The target is a thioesterase domain-containing protein from Alicyclobacillus, and the sequence used may be just one domain of it. The site spans several strands and their neighbouring loops, mixing hydrophobic, polar and charged side chains.

Target sequence: MRFILQPLDQFLGFQYQRLSSARVLILLQLKPIHFNSVGVVHGGIISTMVDVAMSNLVEADENGVQRAVTTDLHTTFVTGATGEMLAAEASIVKQGRRLMYAECEVRNDQDQLVARSVGTFFMKQTE

Starting antibody Fv: VH: EVQLVESGGGLVQPGGSLRLSCAASGFTIDKYVMNWVRQAPGKGLEWVSYIISGTNRKYYADSVKGRFTISRDNAKNSLYLQMNSLRAEDTAVYYCARMPNEYNGEEHGGHWGQGTLVTVSS VL: DIQLTQSPSSLSASVGDRVTITCQASQDILDALNWYQQKPGKAPKLLIYDADKLDTGVPSRFSGSGSGTDFTFTISSLQPEDIATYYCQQNFNKSSWTFGGGTKVEIK

Computed backbone of the complex, before any changes:
Amino acid sequence: MRFILQPLDQFLGFQYQRLSSARVLILLQLKPIHFNSVGVVHGGIISTMVDVAMSNLVEADENGVQRAVTTDLHTTFVTGATGEMLAAEASIVKQGRRLMYAECEVRNDQDQLVARSVGTFFMKQTE
Amino acid sequence: EVQLVESGGGLVQPGGSLRLSCAASGFTIDKYVMNWVRQAPGKGLEWVSYIISGTNRKYYADSVKGRFTISRDNAKNSLYLQMNSLRAEDTAVYYCARMPNEYNGEEHGGHWGQGTLVTVSS
Amino acid sequence: DIQLTQSPSSLSASVGDRVTITCQASQDILDALNWYQQKPGKAPKLLIYDADKLDTGVPSRFSGSGSGTDFTFTISSLQPEDIATYYCQQNFNKSSWTFGGGTKVEIK
Repeated sequence: MRFILQPLDQFLGFQYQRLSSARVLILLQLKPIHFNSVGVVHGGIISTMVDVAMSNLVEADENGVQRAVTTDLHTTFVTGATGEMLAAEASIVKQGRRLMYAECEVRNDQDQLVARSVGTFFMKQTE
Repeated sequence: EVQLVESGGGLVQPGGSLRLSCAASGFTIDKYVMNWVRQAPGKGLEWVSYIISGTNRKYYADSVKGRFTISRDNAKNSLYLQMNSLRAEDTAVYYCARMPNEYNGEEHGGHWGQGTLVTVSS
Repeated sequence: DIQLTQSPSSLSASVGDRVTITCQASQDILDALNWYQQKPGKAPKLLIYDADKLDTGVPSRFSGSGSGTDFTFTISSLQPEDIATYYCQQNFNKSSWTFGGGTKVEIK
């Protein structure tokens, strides 16, 4: 299944895996540019990871263009992110005809929960 | 060439322990979801456990939870299954399996090892 | 747990016949369904993943279709080497992957 192609993800260093048609994993090898002034991963990086992970639960079209758009995204930051790698695992909670409800958990390489997110996505009609 | 080779099966008494190994070649094990699947003699396939790529996240079937531990050693490119408190119903051929994966736009097919037999009997 | 019901449990067909096997899930699993072939005494081999996608090197006579709860596996023209047991498998649920009971395919 095709992933959404966008330059921001490549710039940030995201790596994409599809675990199943209902589960996506985004991996990020942490580098100094990802950290904020207090020494933890910037919340904006984590928010981007969860949006990208959940958006990719819907297969992109043949040109890498997304077929669903984010309508609501709520992220709870559980602890400051540290370590060598972050992984965002997104899962479909409910798939309707026009709306997809998804969830995502972000963990570091030591399996510590960093953030939890839920999102709602509007499905563009396919034909 | 992708290969998965299981080893460590054998005969063990109920309550005993075994450690299964799966040596991978032709690909990097930590980039894939890696699985153990078993098949009791004359029966169908039963999922046992998997480990998520890139992290230490692990999942287990209810029938083995608390008794079995999946792990990987990236330096040896190998997958393991530690089996404790073995029961007669754990008797099966155990397969190491790689799931199909799309990694950064490249598609990678699934692959299964040959299996290793575990017999739990008095 | 998500139960997968395969039908039929066995079948016999002639070389060249179209063979159809069904798999029904106890709940909506979207496209998270795979099909495996297992020849006697051999390890399973993945044929179809995500309901309709052929794995690398799989002959085009094999195909899959369906979504949600109803899935179909088809061999368009049965060959002698297709004698095997076929299993469906879901990986929708992160901690409860399940297989169907299998369908044994034989040549008349």

Nothing here has been tested at the bench: structures and outcomes alike are computed. Numbering is sequential along each chain, and residues without a heavy-chain or light-chain label belong to the target.

Problem: Heavy-chain Arg57 forms a salt bridge with Asp111, heavy-chain Asn104 hydrogen-bonds to Tyr16's backbone, and light-chain Asn91 grazes Leu19 and Ser20. What do heavy-chain R57E and N104Y with light-chain N91T do?

Solution: The design ranks far lower. It cannot be placed reliably on the target, so contacts offer no explanation.

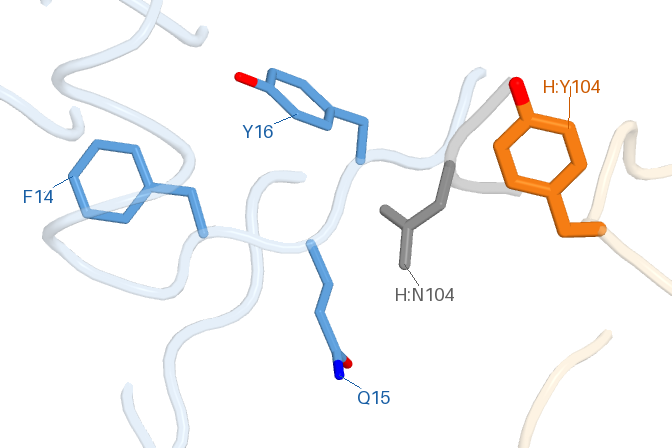
Heavy-chain N104Y, laid onto the earlier pose beside Gln15 and Tyr16, with the old side chain gray, the new one orange and target residues blue. The close-ups each come from a single predicted structure, whose polar contacts are dashed; the text follows the consensus of the predictions, so the two can differ.

Problem: Heavy-chain Lys31 has a backbone hydrogen bond with Gln17, heavy-chain Ile52 rests on Leu25, and light-chain Asp31 brushes Ser21. How do heavy-chain K31D and I52N with light-chain D31K fare?

Solution: The predicted effect is neutral. Light-chain Lys31 gains a backbone hydrogen bond with Ser21 while the heavy-chain one with Gln17 fades, and heavy-chain Asn52 replaces heavy-chain Tyr59 as Glu89's partner. Gains and losses may cancel.

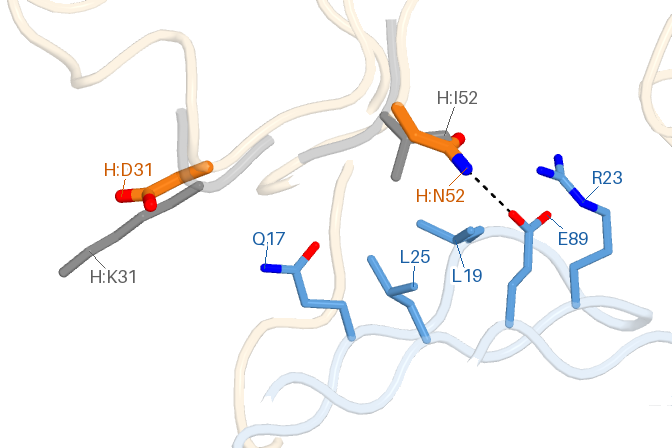
Heavy-chain I52N and K31D with Gln17, Leu25 and Glu89.

Problem: What if heavy-chain I52R alone replaces the isoleucine against Leu25?

Solution: The modelled interface deteriorates. The arginine reaches Leu19 and pairs with Glu89, but leaves Leu25 and sits near the like-charged Arg23. Heavy-chain Tyr50 and Tyr59 lose their bonds to Arg23 and Glu89. Together, these costs probably outweigh the salt bridge.

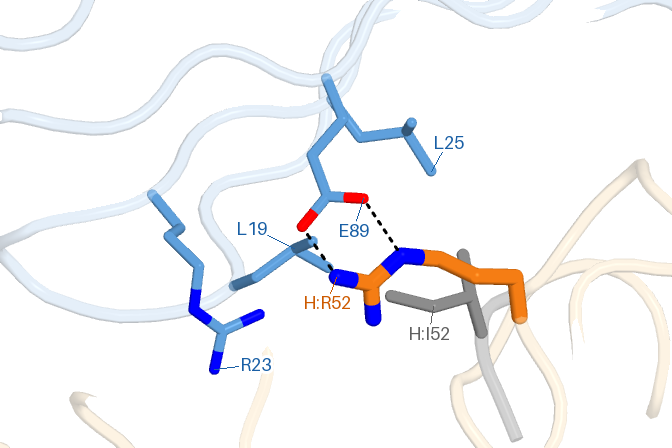
Heavy-chain I52R among Leu19, Arg23, Leu25 and Glu89.

Problem: Heavy-chain Ile52 meets Leu25, and heavy-chain Asn101 skims Gln17. Light-chain Asp31 brushes Ser21, and light-chain Phe92 covers Ala22. What follows from heavy-chain I52L and N101Q with light-chain D31K and F92Y?

Solution: This ranks higher and becomes the best design so far. The Leu25 and Ala22 contacts persist, the longer heavy-chain Gln101 hydrogen-bonds to Gln17, and light-chain Lys31 makes its backbone bond with Ser21. Adding bonds while preserving packing may explain the gain, though no mutation is isolated.

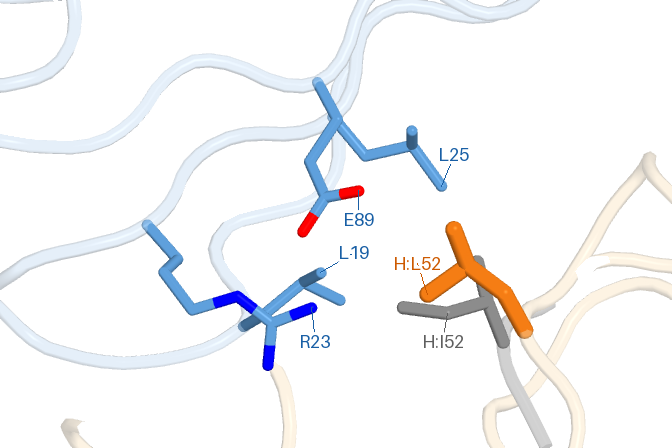
Heavy-chain I52L with Leu19, Arg23, Leu25 and Glu89.

Problem: Heavy-chain Arg57 lies against Arg107 and pairs with Asp111, heavy-chain Tyr59 now only grazes Glu89, and light-chain Lys53 touches Met1. How do heavy-chain R57A and Y59S with light-chain K53T compare?

Solution: The predicted effect is strongly negative. All the shorter side chains largely lose touch with the target. The missing Asp111 salt bridge is a plausible cause, but not the only candidate.

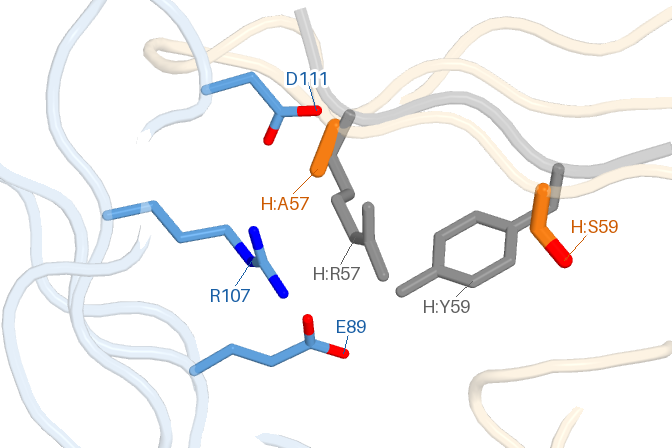
Heavy-chain R57A and Y59S with Glu89, Arg107 and Asp111.

Problem: Heavy-chain Tyr103 leans on Gln17. What does Y103E change?

Solution: The ranking holds about level. Glutamate also leans on Gln17, suggesting the ring is dispensable, although heavy-chain Gln101 loses its hydrogen bond there.

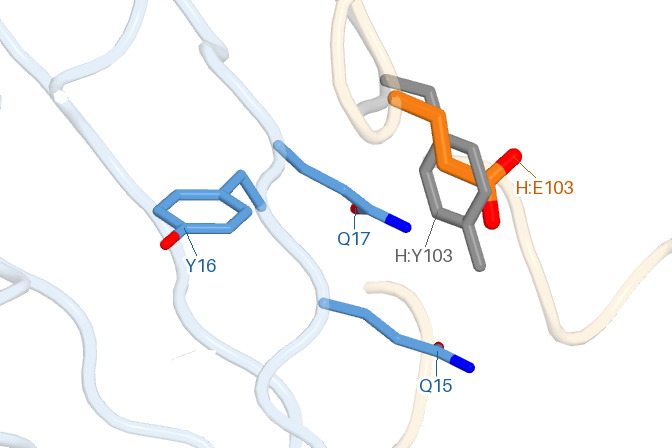
Heavy-chain Y103E beside Gln15, Tyr16 and Gln17.

Problem: Heavy-chain Gly105 is just within reach of Phe3. What happens with G105N?

Solution: The modelled interface is no better or worse. Asparagine contacts Phe3 and bonds to the backbone of Arg2 and Phe3, perhaps offset by heavy-chain Glu102 losing its bond to Met1.

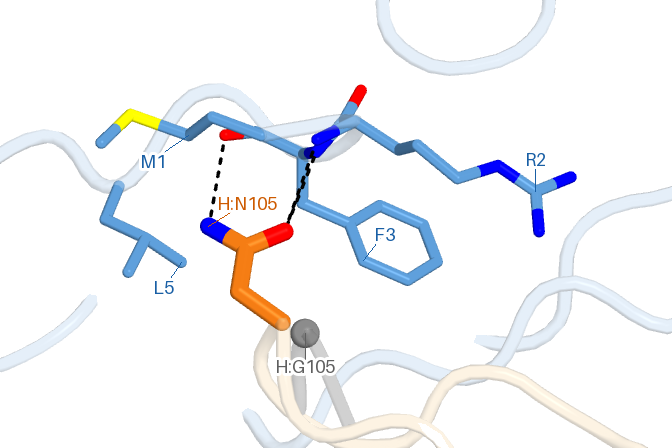
Heavy-chain G105N near Met1, Arg2 and Phe3.

Problem: Heavy-chain Ser53 and Gln101 hydrogen-bond to Gln17, and heavy-chain Tyr103 rests against it. What comes of heavy-chain S53A, Q101H and Y103I?

Solution: The design ranks about the same. Alanine gives up the hydroxyl's bond, but histidine still bonds to Gln17 and touches Leu19, while isoleucine meets Gln15 and Gln17. The added packing may compensate.

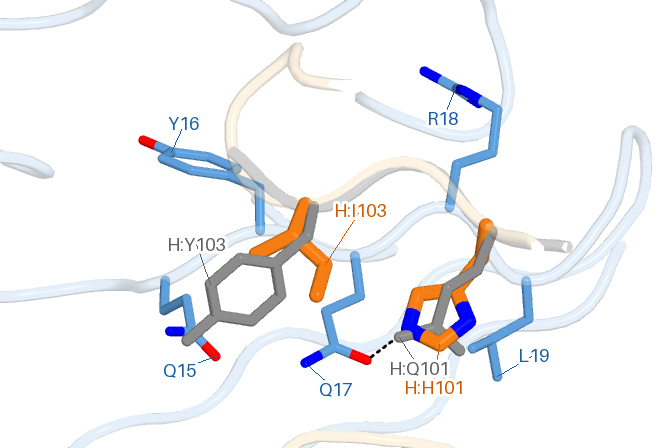
Heavy-chain Q101H and Y103I with Gln15, Gln17 and Leu19.

Problem: Back at heavy-chain Gly105, on the fringe of Phe3, what does G105A do?

Solution: Again the predicted effect is neutral. Alanine finds no lasting contact, so this position seems to contribute little.

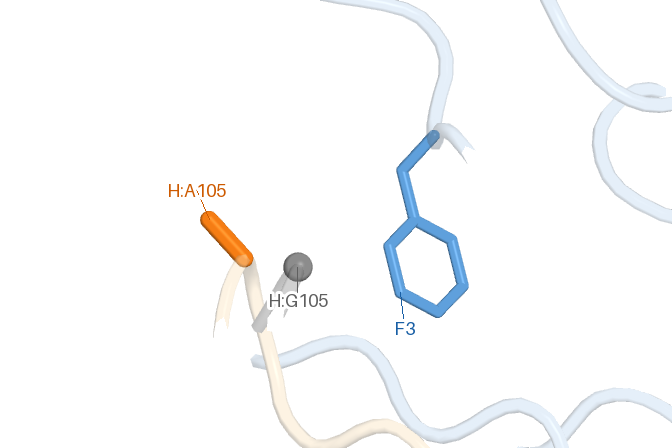
Heavy-chain G105A and Phe3.

Problem: Heavy-chain Leu52 rests on Leu25, heavy-chain Tyr103 on Gln17, and light-chain Asp55 has no stable target partner. How do heavy-chain L52R and Y103I with light-chain D55E fare?

Solution: The modelled interface improves, and all three mutations are carried forward. Heavy-chain Arg52 lies along Leu19 and Leu25 and pairs with Glu89. Heavy-chain Ile103 keeps the Gln17 contact, and light-chain Glu55 stays unengaged. Light-chain Asn91 and Tyr92 gain backbone bonds with Arg23 and Ile92, while heavy-chain Tyr50 releases Arg23.

Unlike the earlier arginine, this one keeps Leu25 and avoids crowding Arg23. Its value probably depends on its surroundings, and it cannot take sole credit.

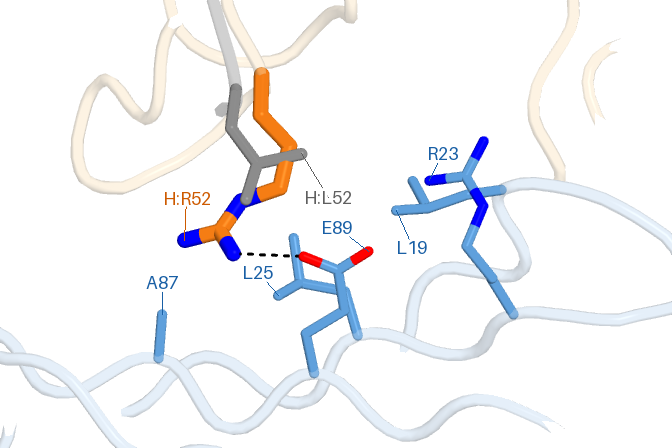
Heavy-chain L52R among Leu19, Arg23, Leu25 and Glu89.

Problem: Light-chain Lys31 has a backbone hydrogen bond with Ser21. What is the effect of K31V?

Solution: It ranks lower. Valine only brushes Ser21, and light-chain Asp50 loses its hold on that residue too. Lysine may help position the loops around Ser21.

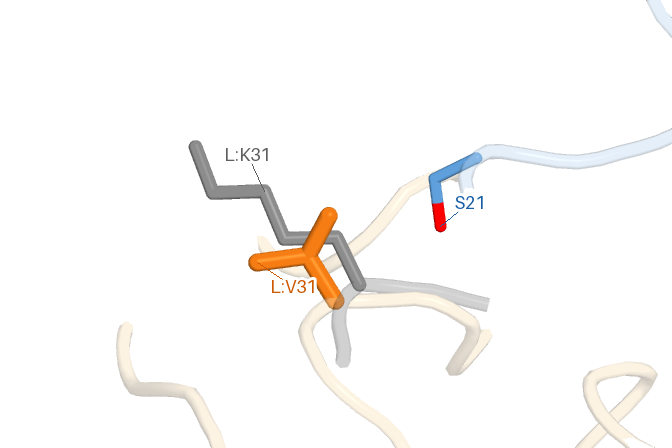
Light-chain K31V beside Ser21.

Problem: Light-chain Trp97 makes glancing contact with Arg23. What does W97Y bring?

Solution: The predicted effect is positive, giving a new best design so far. The tyrosine hydrogen-bonds to Arg23, and heavy-chain Tyr50 regains its own bond there. Hydroxyl oxygens can accept hydrogen bonds from arginine, which likely suits this pocket better than tryptophan's ring.

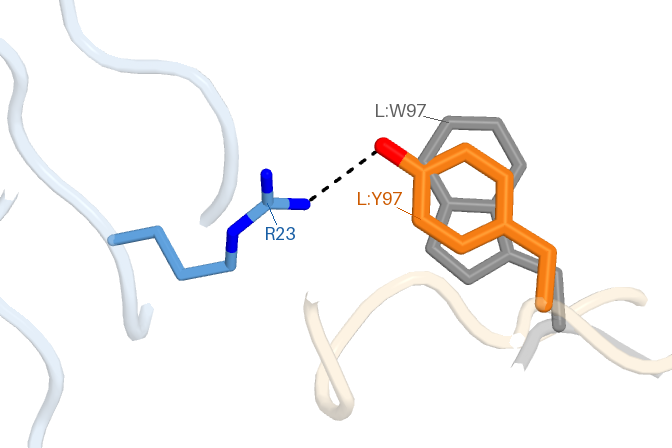
Light-chain W97Y and Arg23.

Problem: Heavy-chain Val33 touches Leu19, heavy-chain Tyr50 bonds to Arg23, heavy-chain Thr55 meets Met85 and Asp109, and light-chain Lys31 holds Ser21. What about heavy-chain V33L, Y50E and T55L with light-chain K31S?

Solution: The modelled interface deteriorates sharply. Heavy-chain Leu33 keeps Leu19 and heavy-chain Leu55 spreads its contacts, but heavy-chain Glu50 misses Arg23 despite its opposite charge. The Ser21 bond fades, and heavy-chain Arg52 leaves both target leucines. These losses probably dominate.

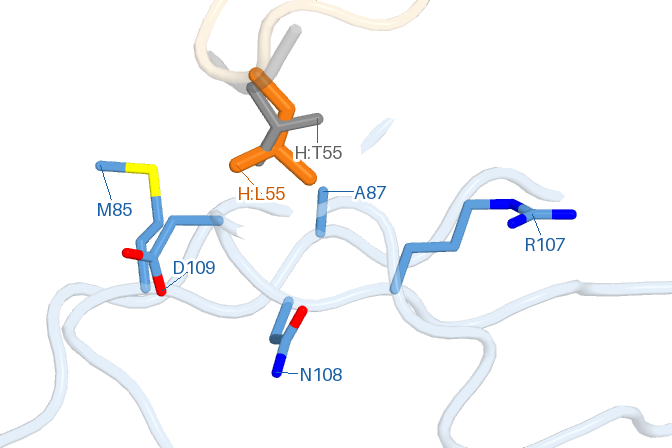
Heavy-chain T55L with Met85, Ala87, Arg107 and Asp109.

Problem: Heavy-chain Tyr50 hydrogen-bonds to Arg23. How does Y50H do alone?

Solution: The design ranks far lower. The shorter histidine makes no lasting target contact, and heavy-chain Arg52 leaves Leu19 and Leu25 and sits near Arg23. Tyrosine apparently both reaches Arg23 and helps seat the neighbouring heavy-chain arginine.

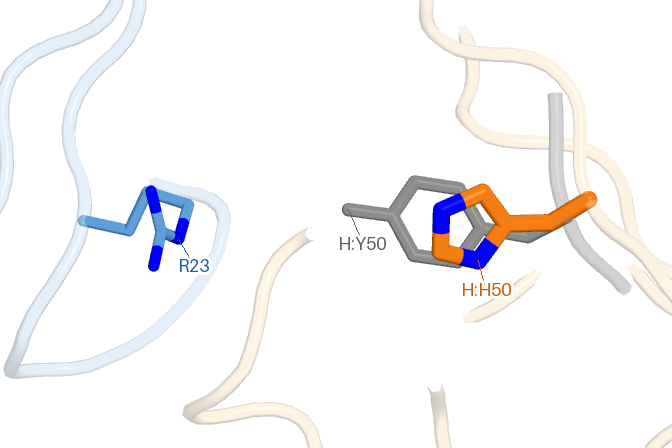
Heavy-chain Y50H and Arg23.

Problem: Heavy-chain Ser53 bonds to Gln17, and heavy-chain Thr55 meets Met85 and Asp109. Light-chain Asn91 has a backbone bond with Arg23, and light-chain Lys94 pairs with Glu105. What follows from heavy-chain S53F and T55V with light-chain N91D and K94R?

Solution: The predicted effect is heavily negative. The light-chain interactions survive, but heavy-chain Phe53 trades its bond for packing against Gln17, Leu25 and Leu27. Heavy-chain Tyr50 releases Arg23, and heavy-chain Arg52 and Gln101 leave Leu19. The bulky ring may displace its neighbours, though it is not tested alone.

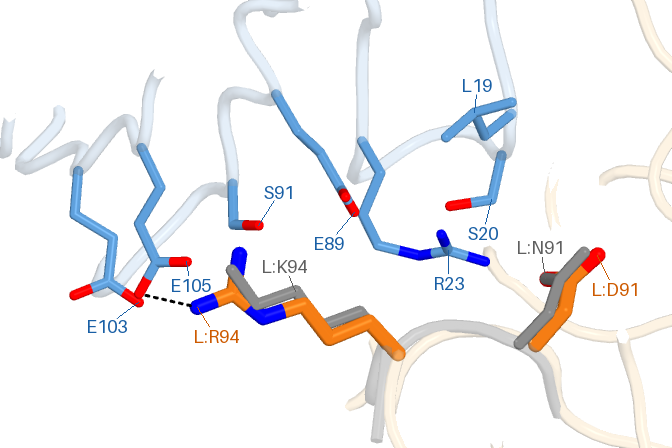
Light-chain K94R and N91D with Ser20, Arg23, Glu89 and Glu105.

Problem: Heavy-chain Arg52 spans Leu19, Leu25 and Glu89, heavy-chain Ile103 touches Gln17, and light-chain Tyr97 bonds to Arg23. What do heavy-chain R52H and I103L with light-chain Y97N do?

Solution: This ranks much lower. Leucine keeps the Gln17 contact, but histidine loses Leu19 and offers Glu89 a hydrogen bond in place of the salt bridge. Asparagine no longer reaches Arg23. Lost reach is a likely cause.

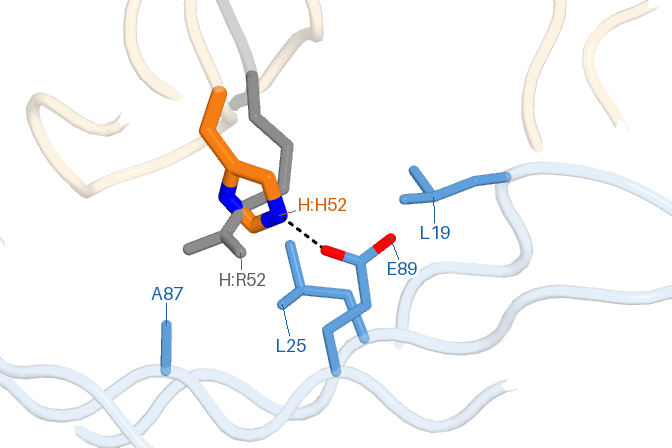
Heavy-chain R52H with Leu19, Leu25 and Glu89.

The best design overall is the one produced by light-chain W97Y. It ranks far higher than the start, with a confidently predicted interface, and also carries heavy-chain I52R, N101Q and Y103I and light-chain D31K, D55E and F92Y.

Final sequence: VH: EVQLVESGGGLVQPGGSLRLSCAASGFTIDKYVMNWVRQAPGKGLEWVSYIRSGTNRKYYADSVKGRFTISRDNAKNSLYLQMNSLRAEDTAVYYCARMPQEINGEEHGGHWGQGTLVTVSS VL: DIQLTQSPSSLSASVGDRVTITCQASQDILKALNWYQQKPGKAPKLLIYDADKLETGVPSRFSGSGSGTDFTFTISSLQPEDIATYYCQQNYNKSSYTFGGGTKVEIK

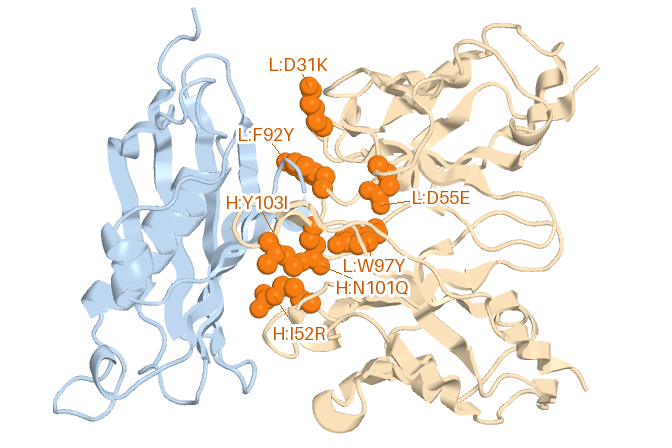
The final complex, with the target pale blue, the binder pale orange and side chains that differ from the start as orange spheres.

The predictions favor tyrosines at heavy-chain 50 and light-chain 97, both hydrogen-bonding to Arg23. At heavy-chain 52 they favor a side chain that covers Leu25, with arginine suitable when it also pairs with Glu89 and stays clear of Arg23. Lysine at light-chain 31 supports the contacts around Ser21, and heavy-chain Gln101 and Ser53 supply polar partners for Gln17. On evidence from combined mutations only, heavy-chain Arg57 is worth keeping opposite Asp111. Heavy-chain 103 and 105 look tolerant.

The modelled interface fares poorly with shorter side chains around Arg23, with valine at light-chain 31, and when extra packing comes at the expense of established hydrogen bonds to Arg23.